# Fitting a minibinder to an arginine-rich strand

An exposed protein strand poses a mixed chemical problem. Its backbone offers hydrogen bonds that demand precise alignment, while its side chains need partners of their own. At this site on a DUF5615 domain-containing protein, greasy isoleucines sit among positively charged arginines, and a binder has to accommodate both.

Every structure and binding outcome here was computed, and none was tested experimentally.

Target sequence: MKFVADENLDRQVVERLRGDGHVVWYVAEMAPGVSDQDVLNLANHEQAVLVTADKDFGELVFRQHLLSPGVILLRLTELLPTVKAEVLARAITGHMKEMAGNFVVVSHRAIRIRQSRT

Starting binder: SELEKEFKKEQKELAKELKRIAKEAGAKIKITPKFLPIVYKLDSDDEKLLKELEKKVEKLWKKFPGVQ

Modelled complex:
């Protein structure tokens, strides 16, 4: 799959996704001054899923239908970075088809899939 | 391991509480118990109800800290 990971995601999460064979654009590796719109433009152009820990940004993108591939919201801040990577990697492996086009909230307690309502 | 057994027990209780919350509100819920952590979807035509349910579910999380 293709992902755009926002700047606040742990590098270990990005490295695990790349190691599993996914294509990941990591905003923290980009030039300073990259805006949310620049991130969205890239994700749409590449047909990539947005991976973010910013609830407000993720909700805006999903509710306003700004990114057709969908959004993954990580709620894993209390976990070690390598554990975050394992949790996300397992979620993707088990539910890749259901994640496409949806808003997915990943926590260590449960995974919620929100469908678009048109 | 014992940690996995405890996590599975917590996940079963979490699934029961999610079903109870959805039933009380008249919302439909789908839970996939084969995976850990569980995967769930709340389904209702009432978006305000869904937001209220999400808040109740977030408060529920304090009872289920998960496995480190």
């Amino acid at each position: 799959m293709k992902f755009v990971a926002d700047e606040n995601l742990d590098r270990q999460v990005v490295e695990r996704l790349r190691g599993d064979g996914h294509v990941v654009w990591y905003v923290a590796e980009m030039a300073p001054g990259v805006s949310d719109q620049d991130v969205l433009n890239l994700a749409n152009h590449e047909q990539a899923v947005l991976v973010t820990a910013d609830k407000d940004f993720g909700e805006l993108v999903f509710r306003q239908h700004l990114l057709s591939p969908g959004v993954i919201l990580l709620r894993l801040t209390e976990l070690l970075p390598t554990v975050k990577a394992e949790v996300l990697a397992r979620a993707i492996t088990g539910h890749m088809k259901e994640m496409a086009g949806n808003f997915v909230v990943v926590s260590h307690r449960a995974i919620r899939i929100r469908q678009s309502r048109t | 391991s014992e940690l996995e057994k405890e996590f599975k027990k917590e996940q079963k209780e979490l699934a029961k509480e999610l079903k109870r919350i959805a039933k009380e509100a008249g919302a439909k819920i789908k839970i996939t118990p084969k995976f850990l952590p569980i995967v769930y979807k709340l389904d209702s035509d009432d978006e305000k109800l869904l937001k209220e349910l999400e808040k109740k579910v977030e408060k529920l999380w304090k009872k289920f800290p998960g496995v480190q």

The 68-residue binder laid its second strand against target residues A110 to I113, with helices and loops contributing nearby. Each mutant was compared with its parent, the best design up to that point. All mutations were in the binder.

## 1. Q11I+L50F+E54D

Q11 hydrogen-bonded to the backbone of target R109, L50 had no stable contact, and E54, on the second helix, formed a salt bridge with target R112. With these mutations, the binder was predicted to bind less avidly. No reliable pose emerged. Aspartate keeps the charge but is one carbon shorter, so it may have reached the arginine poorly.

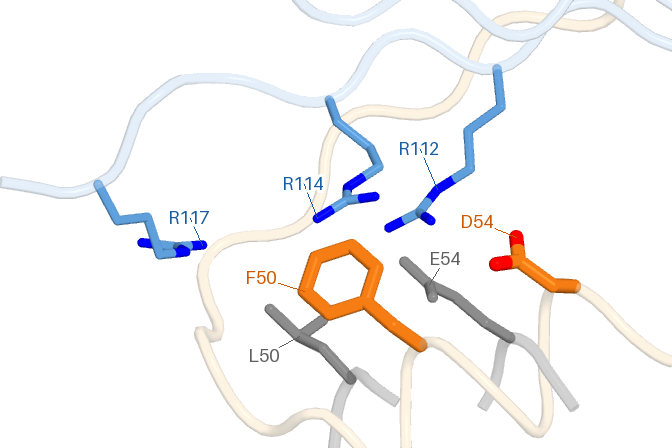
E54D and L50F overlaid on the parent's pose near target R112, R114 and R117, with old side chains gray, new ones orange and target residues blue. The close-ups each come from a single predicted structure, whose polar contacts are dashed; the discussion ignores those that don't recur across predictions.

## 2. L42I+D43E+E54K

On the binder's strand, L42 grazed target R112 and D43 had no steady partner, while the helical E54 paired with that arginine. Predicted affinity fell relative to the parent. The binder could not be placed with confidence, plausibly because lysine turned an attraction into a repulsion.

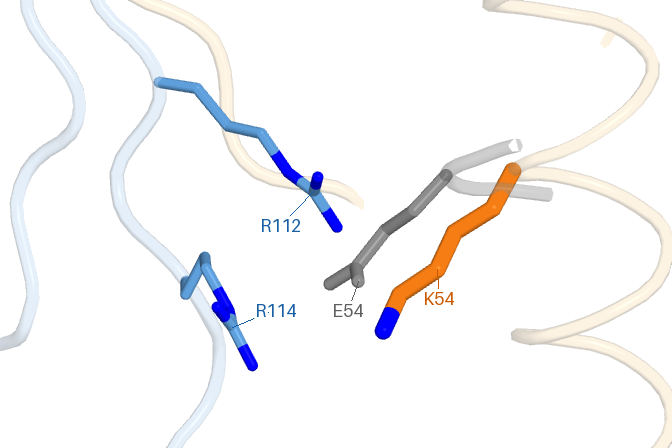
E54K with target R112 and R114.

## 3. F7Q+L14Q+E54D

In the first helix, F7 brushed target H108 and L14 rested on target R109. E54 held its bridge to target R112. In terms of modelled binding, this was a step backward. The pose was uncertain, and either the shorter acid or the loss of two hydrophobic side chains could have been responsible.

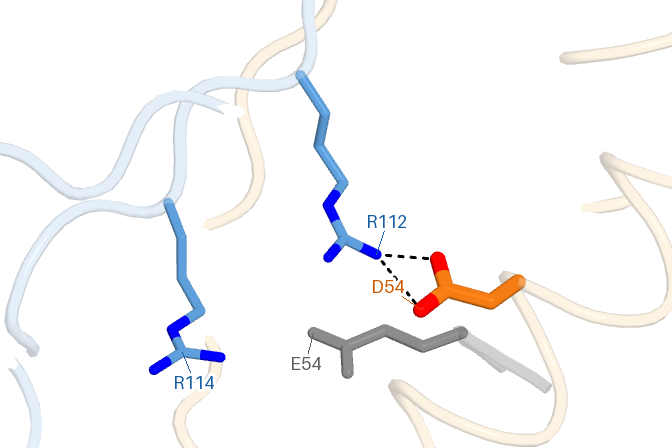
E54D with target R112 and R114.

## 4. F35V+Y40F+Q68V

Loop residue F35 lay against target G94 and H95, Y40 covered target A110 to R112, and Q68 skimmed target E78 to L80. All told, the mutant was predicted to bind more weakly. It found no convincing pose, perhaps because valine covered less surface or because the tyrosine hydroxyl mattered.

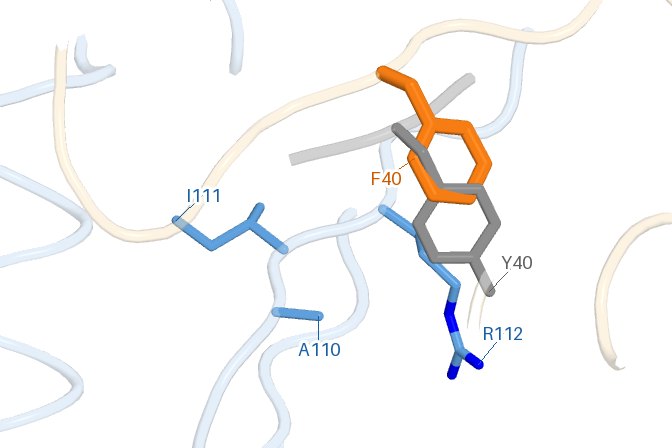
Y40F with target A110, I111 and R112.

## 5. V39L+Y40F+L42V

Along the binder's strand, V39 nestled against target H95, I111 and I113, Y40 shared backbone hydrogen bonds with both isoleucines, and L42 just reached target R112. The computation suggested less avid binding. No dependable complex formed, hinting that even conservative substitutions can disturb a closely paired strand.

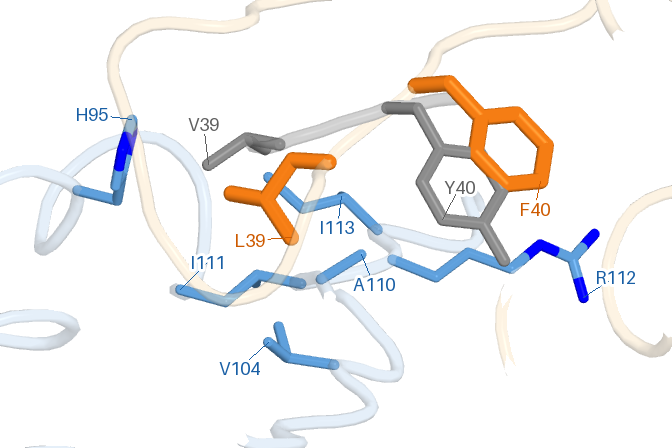
Y40F and V39L overlaid on the parent's pose near target H95, V104 and A110 to I113.

## 6. K41F+S44F+F64Y

K41 leaned on target I113, S44 had no lasting contact, and the backbone of F64 hydrogen-bonded to target R109. Computed affinity dropped. Placement was unreliable, and the contacts did not reveal which mutation was at fault.

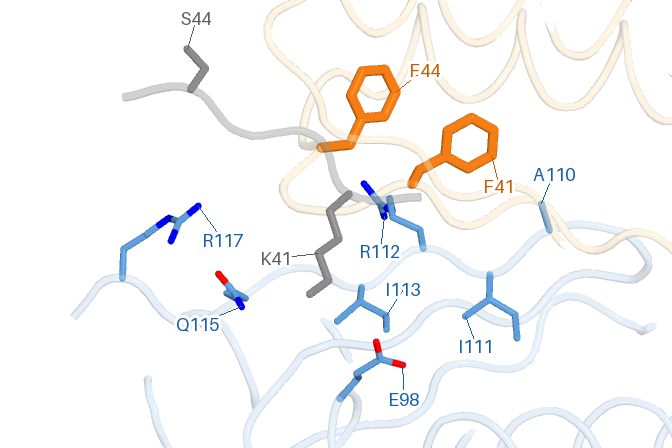
K41F and S44F near target E98, I113, Q115 and R117.

## 7. Y40F+K41E

These strand neighbors together touched target A110 to I113. For predicted binding, changing them was a setback, and no trustworthy pose resulted. Every mutant carrying Y40F had now lost ground, which suggested a role for the hydroxyl, although that mutation never appeared alone.

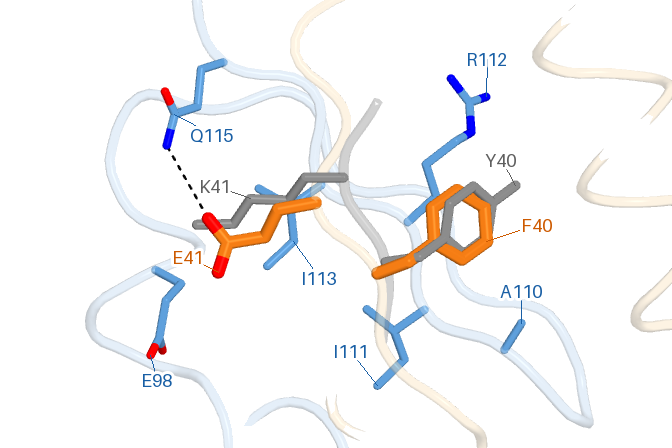
Y40F and K41E with target E98, A110 to I113 and Q115.

## 8. D45Y+K51E

Loop residue D45 formed a salt bridge with target R117, while K51 sat near the like charge of target R63. Overall, modelled binding was weaker. The pose was unresolved, but losing the bridge may have outweighed any relief from repulsion. The starting design remained the parent.

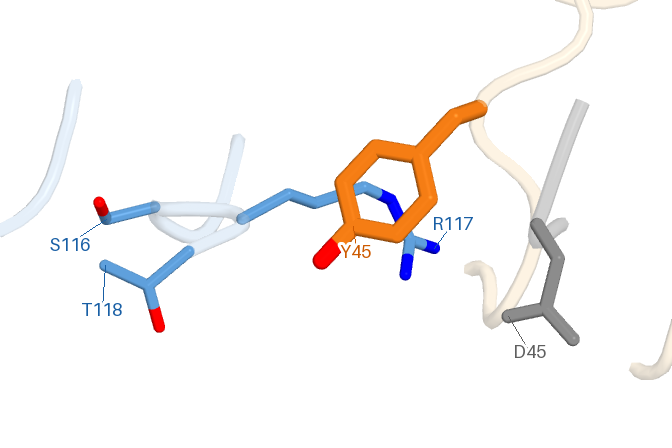
D45Y overlaid on the parent's pose near target S116, R117 and T118.

## 9. I38F+L53F+W61M

I38 touched target A110 and paired with the backbone of target I111. On the second helix, L53 had no steady contact and W61 lay against target R109 and A110. With these mutations, the binder was predicted to bind far more avidly, and it became the parent.

The pose shifted. F38 kept the old contacts and added a backbone hydrogen bond to target R109, while L42 gained one to target I113. M61 retained target R109 but left A110, and L36 and P37 also settled against that arginine. Q11 and F35 lost their contacts. Longer strand pairing probably helped, though no single mutation could be credited.

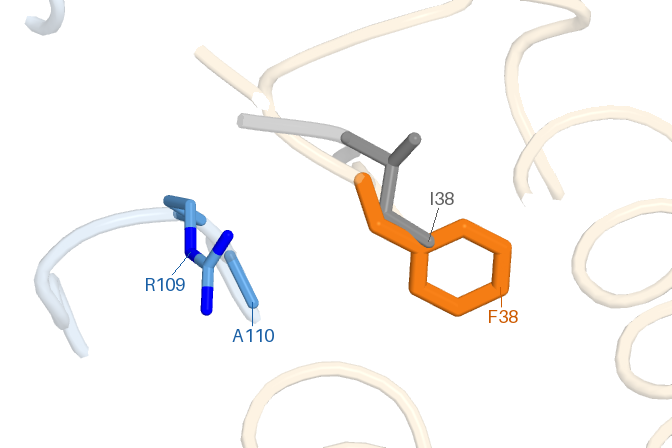
I38F with target R109 and A110.

## 10. L42M+L50Q+P65E

In the new parent, L42 paired with the backbone of target I113, L50 rested on target R112, and P65 grazed target R109. Predicted affinity fell sharply. No clear pose survived, possibly because polar glutamine was a poor substitute for leucine against the arginine's hydrocarbon stem.

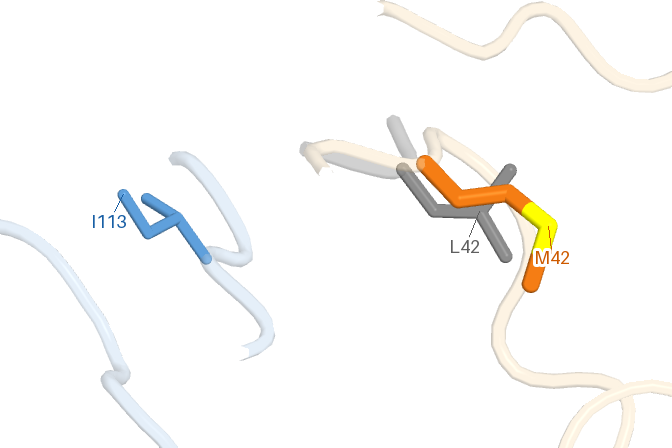
L42M with target I113.

## 11. P37G+K41F+L42E

P37 fitted against target R109 to I111, K41 touched target I113 and hydrogen-bonded to target Q115, and L42 extended the strand pairing. In modelled binding, this was a large step backward. The binder had no well-defined position. Glycine may have loosened the approach to the strand, and phenylalanine cannot donate lysine's side-chain hydrogen bonds.

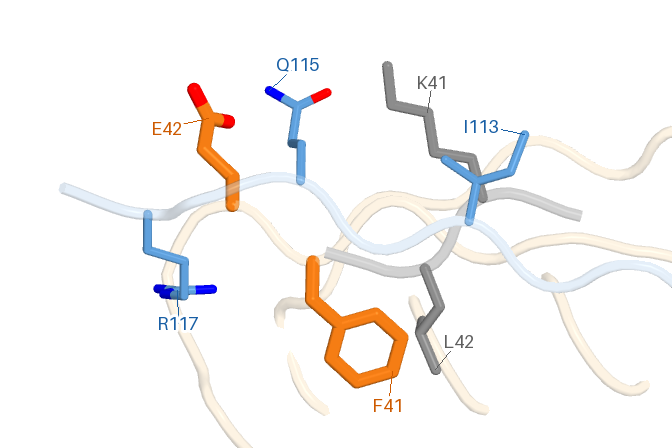
K41F and L42E overlaid on the parent's pose near target I113, Q115 and R117.

## 12. P33L+F35P+L50W

Loop residues P33 and F35 had no stable contacts in this parent, while L50 touched target R112. All told, the mutant was predicted to bind much more strongly, and it was carried forward.

W50 spread across target F103, R112, I113 and R114, with a backbone hydrogen bond involving R112. L33 and P35 made no steady contact. Elsewhere, K30 bridged to target E98, Y40 hydrogen-bonded to target R112, and L42 paired with the backbone of target Q115. F38 lost its packing against target A110, and D45 its bridges to target R114 and R117. Tryptophan's broad ring suits both hydrophobic groups and arginines, making it a likely contributor, but the loop mutations may also have helped.

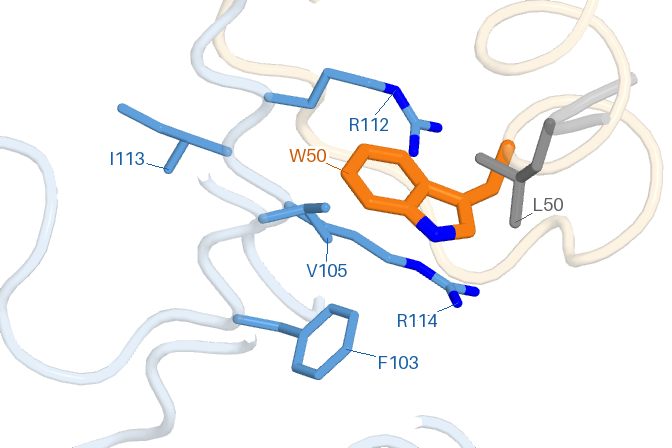
L50W with target F103, V105 and R112 to R114.

## 13. V39F+L42Q+W50I

V39 sat against target H95 and I111, L42 paired with target I113 and Q115, and W50 covered the patch around target F103. The mutated binder was expected to bind far less avidly. It lacked a credible pose. Isoleucine probably left part of that patch bare, and phenylalanine may have crowded the strand.

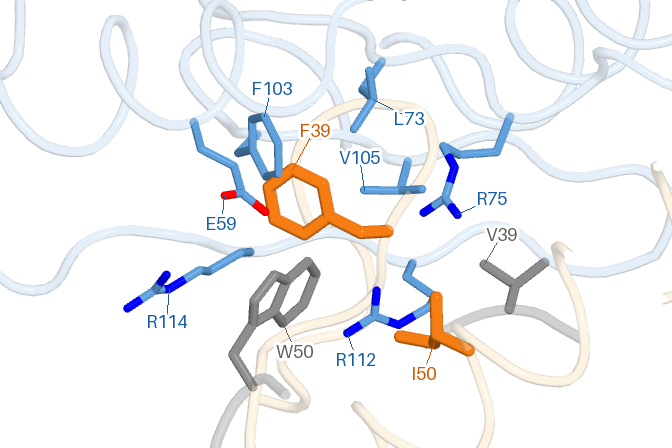
W50I and V39F overlaid on the parent's pose, with target residues including F103, V105, R112 and R114.

## 14. T32K+L33P

Neither loop residue had a steady target partner, and L33P restored the original proline. Predicted affinity rose, making this mutant the parent. K32 lay against target H95 and formed a salt bridge with target E98, replacing the one from K30, while P33 made no lasting contact. Combining packing with charge pairing may explain the gain, perhaps aided by a stiffer loop.

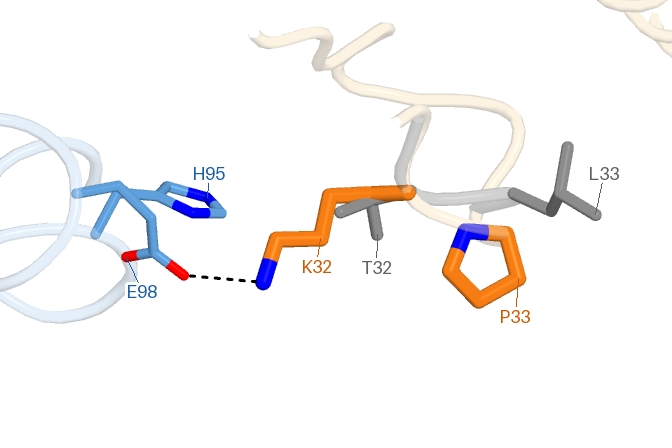
T32K and L33P with target H95 and E98.

## 15. Y40L+L42E+D46I

Y40 and L42 supplied backbone pairing from target I111 to Q115, and Y40 also packed against and hydrogen-bonded to target R112. D46 only brushed target R114. For computed binding, this was a major setback. No secure pose remained. Leucine lacks tyrosine's ring and hydroxyl, and glutamate at position 42 may have unsettled the strand.

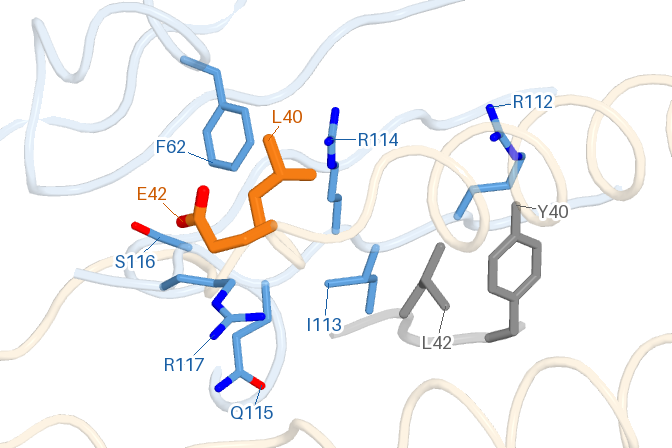
Y40L and L42E overlaid on the parent's pose near target F62 and R112 to R117.

## 16. K41T+E54W

K41 contacted target I113 and Q115, and E54 formed salt bridges with target K55, R75 and R112. On balance, the mutant was predicted to bind more weakly, so the parent stayed.

T41 kept its packing but lost the hydrogen bond to target Q115. W54 rested on target A110 and R112 without the salt bridges. Y40 and W50 lost their hydrogen bonds to target R112, although D43 gained a bridge to target R117. Aromatic bulk apparently could not make up for the missing polar interactions.

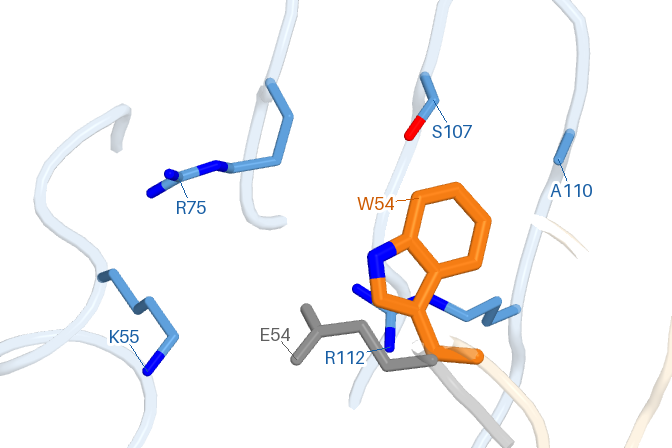
E54W with target K55, R75, S107, A110 and R112.

## What this target wants

The best design was mutant 14, which carried T32K+F35P+I38F+L50W+L53F+W61M. Its interface was modelled with confidence, and its predicted binding was far better than that of the starting design.

Final sequence: SELEKEFKKEQKELAKELKRIAKEAGAKIKIKPKPLPFVYKLDSDDEKLWKEFEKKVEKLMKKFPGVQ

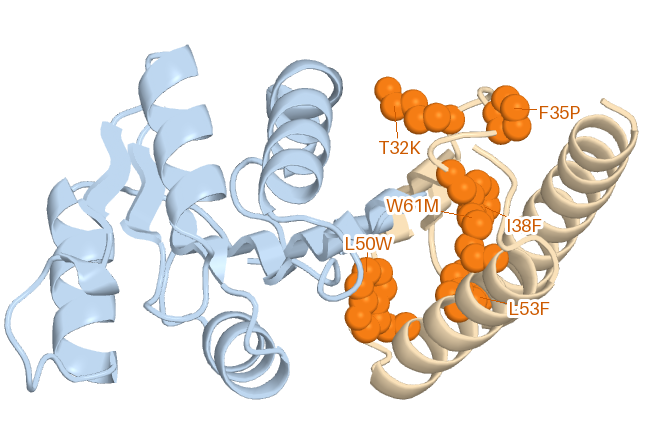
The final complex, with the target pale blue, the binder pale orange and side chains that differ from the start as orange spheres.

The predictions favored a binder strand whose residues 38, 40 and 42 paired with the target backbone from R109 to Q115. The preferred side chains were phenylalanine at 38, a compact valine at 39, tyrosine at 40 against target R112, lysine at 41 beside target Q115, and leucine at 42.

Around that strand, they favored tryptophan at binder position 50 over target F103 and its neighboring arginines, glutamate at 54 facing target K55, R75 and R112, and lysine at 32 beside target H95 and E98.

They argued against shortening, reversing or removing the acid at 54, shrinking W50, replacing Y40 or K41, and making position 42 polar. Because the mutations came in groups, each of these preferences remains an inference from the combinations tested.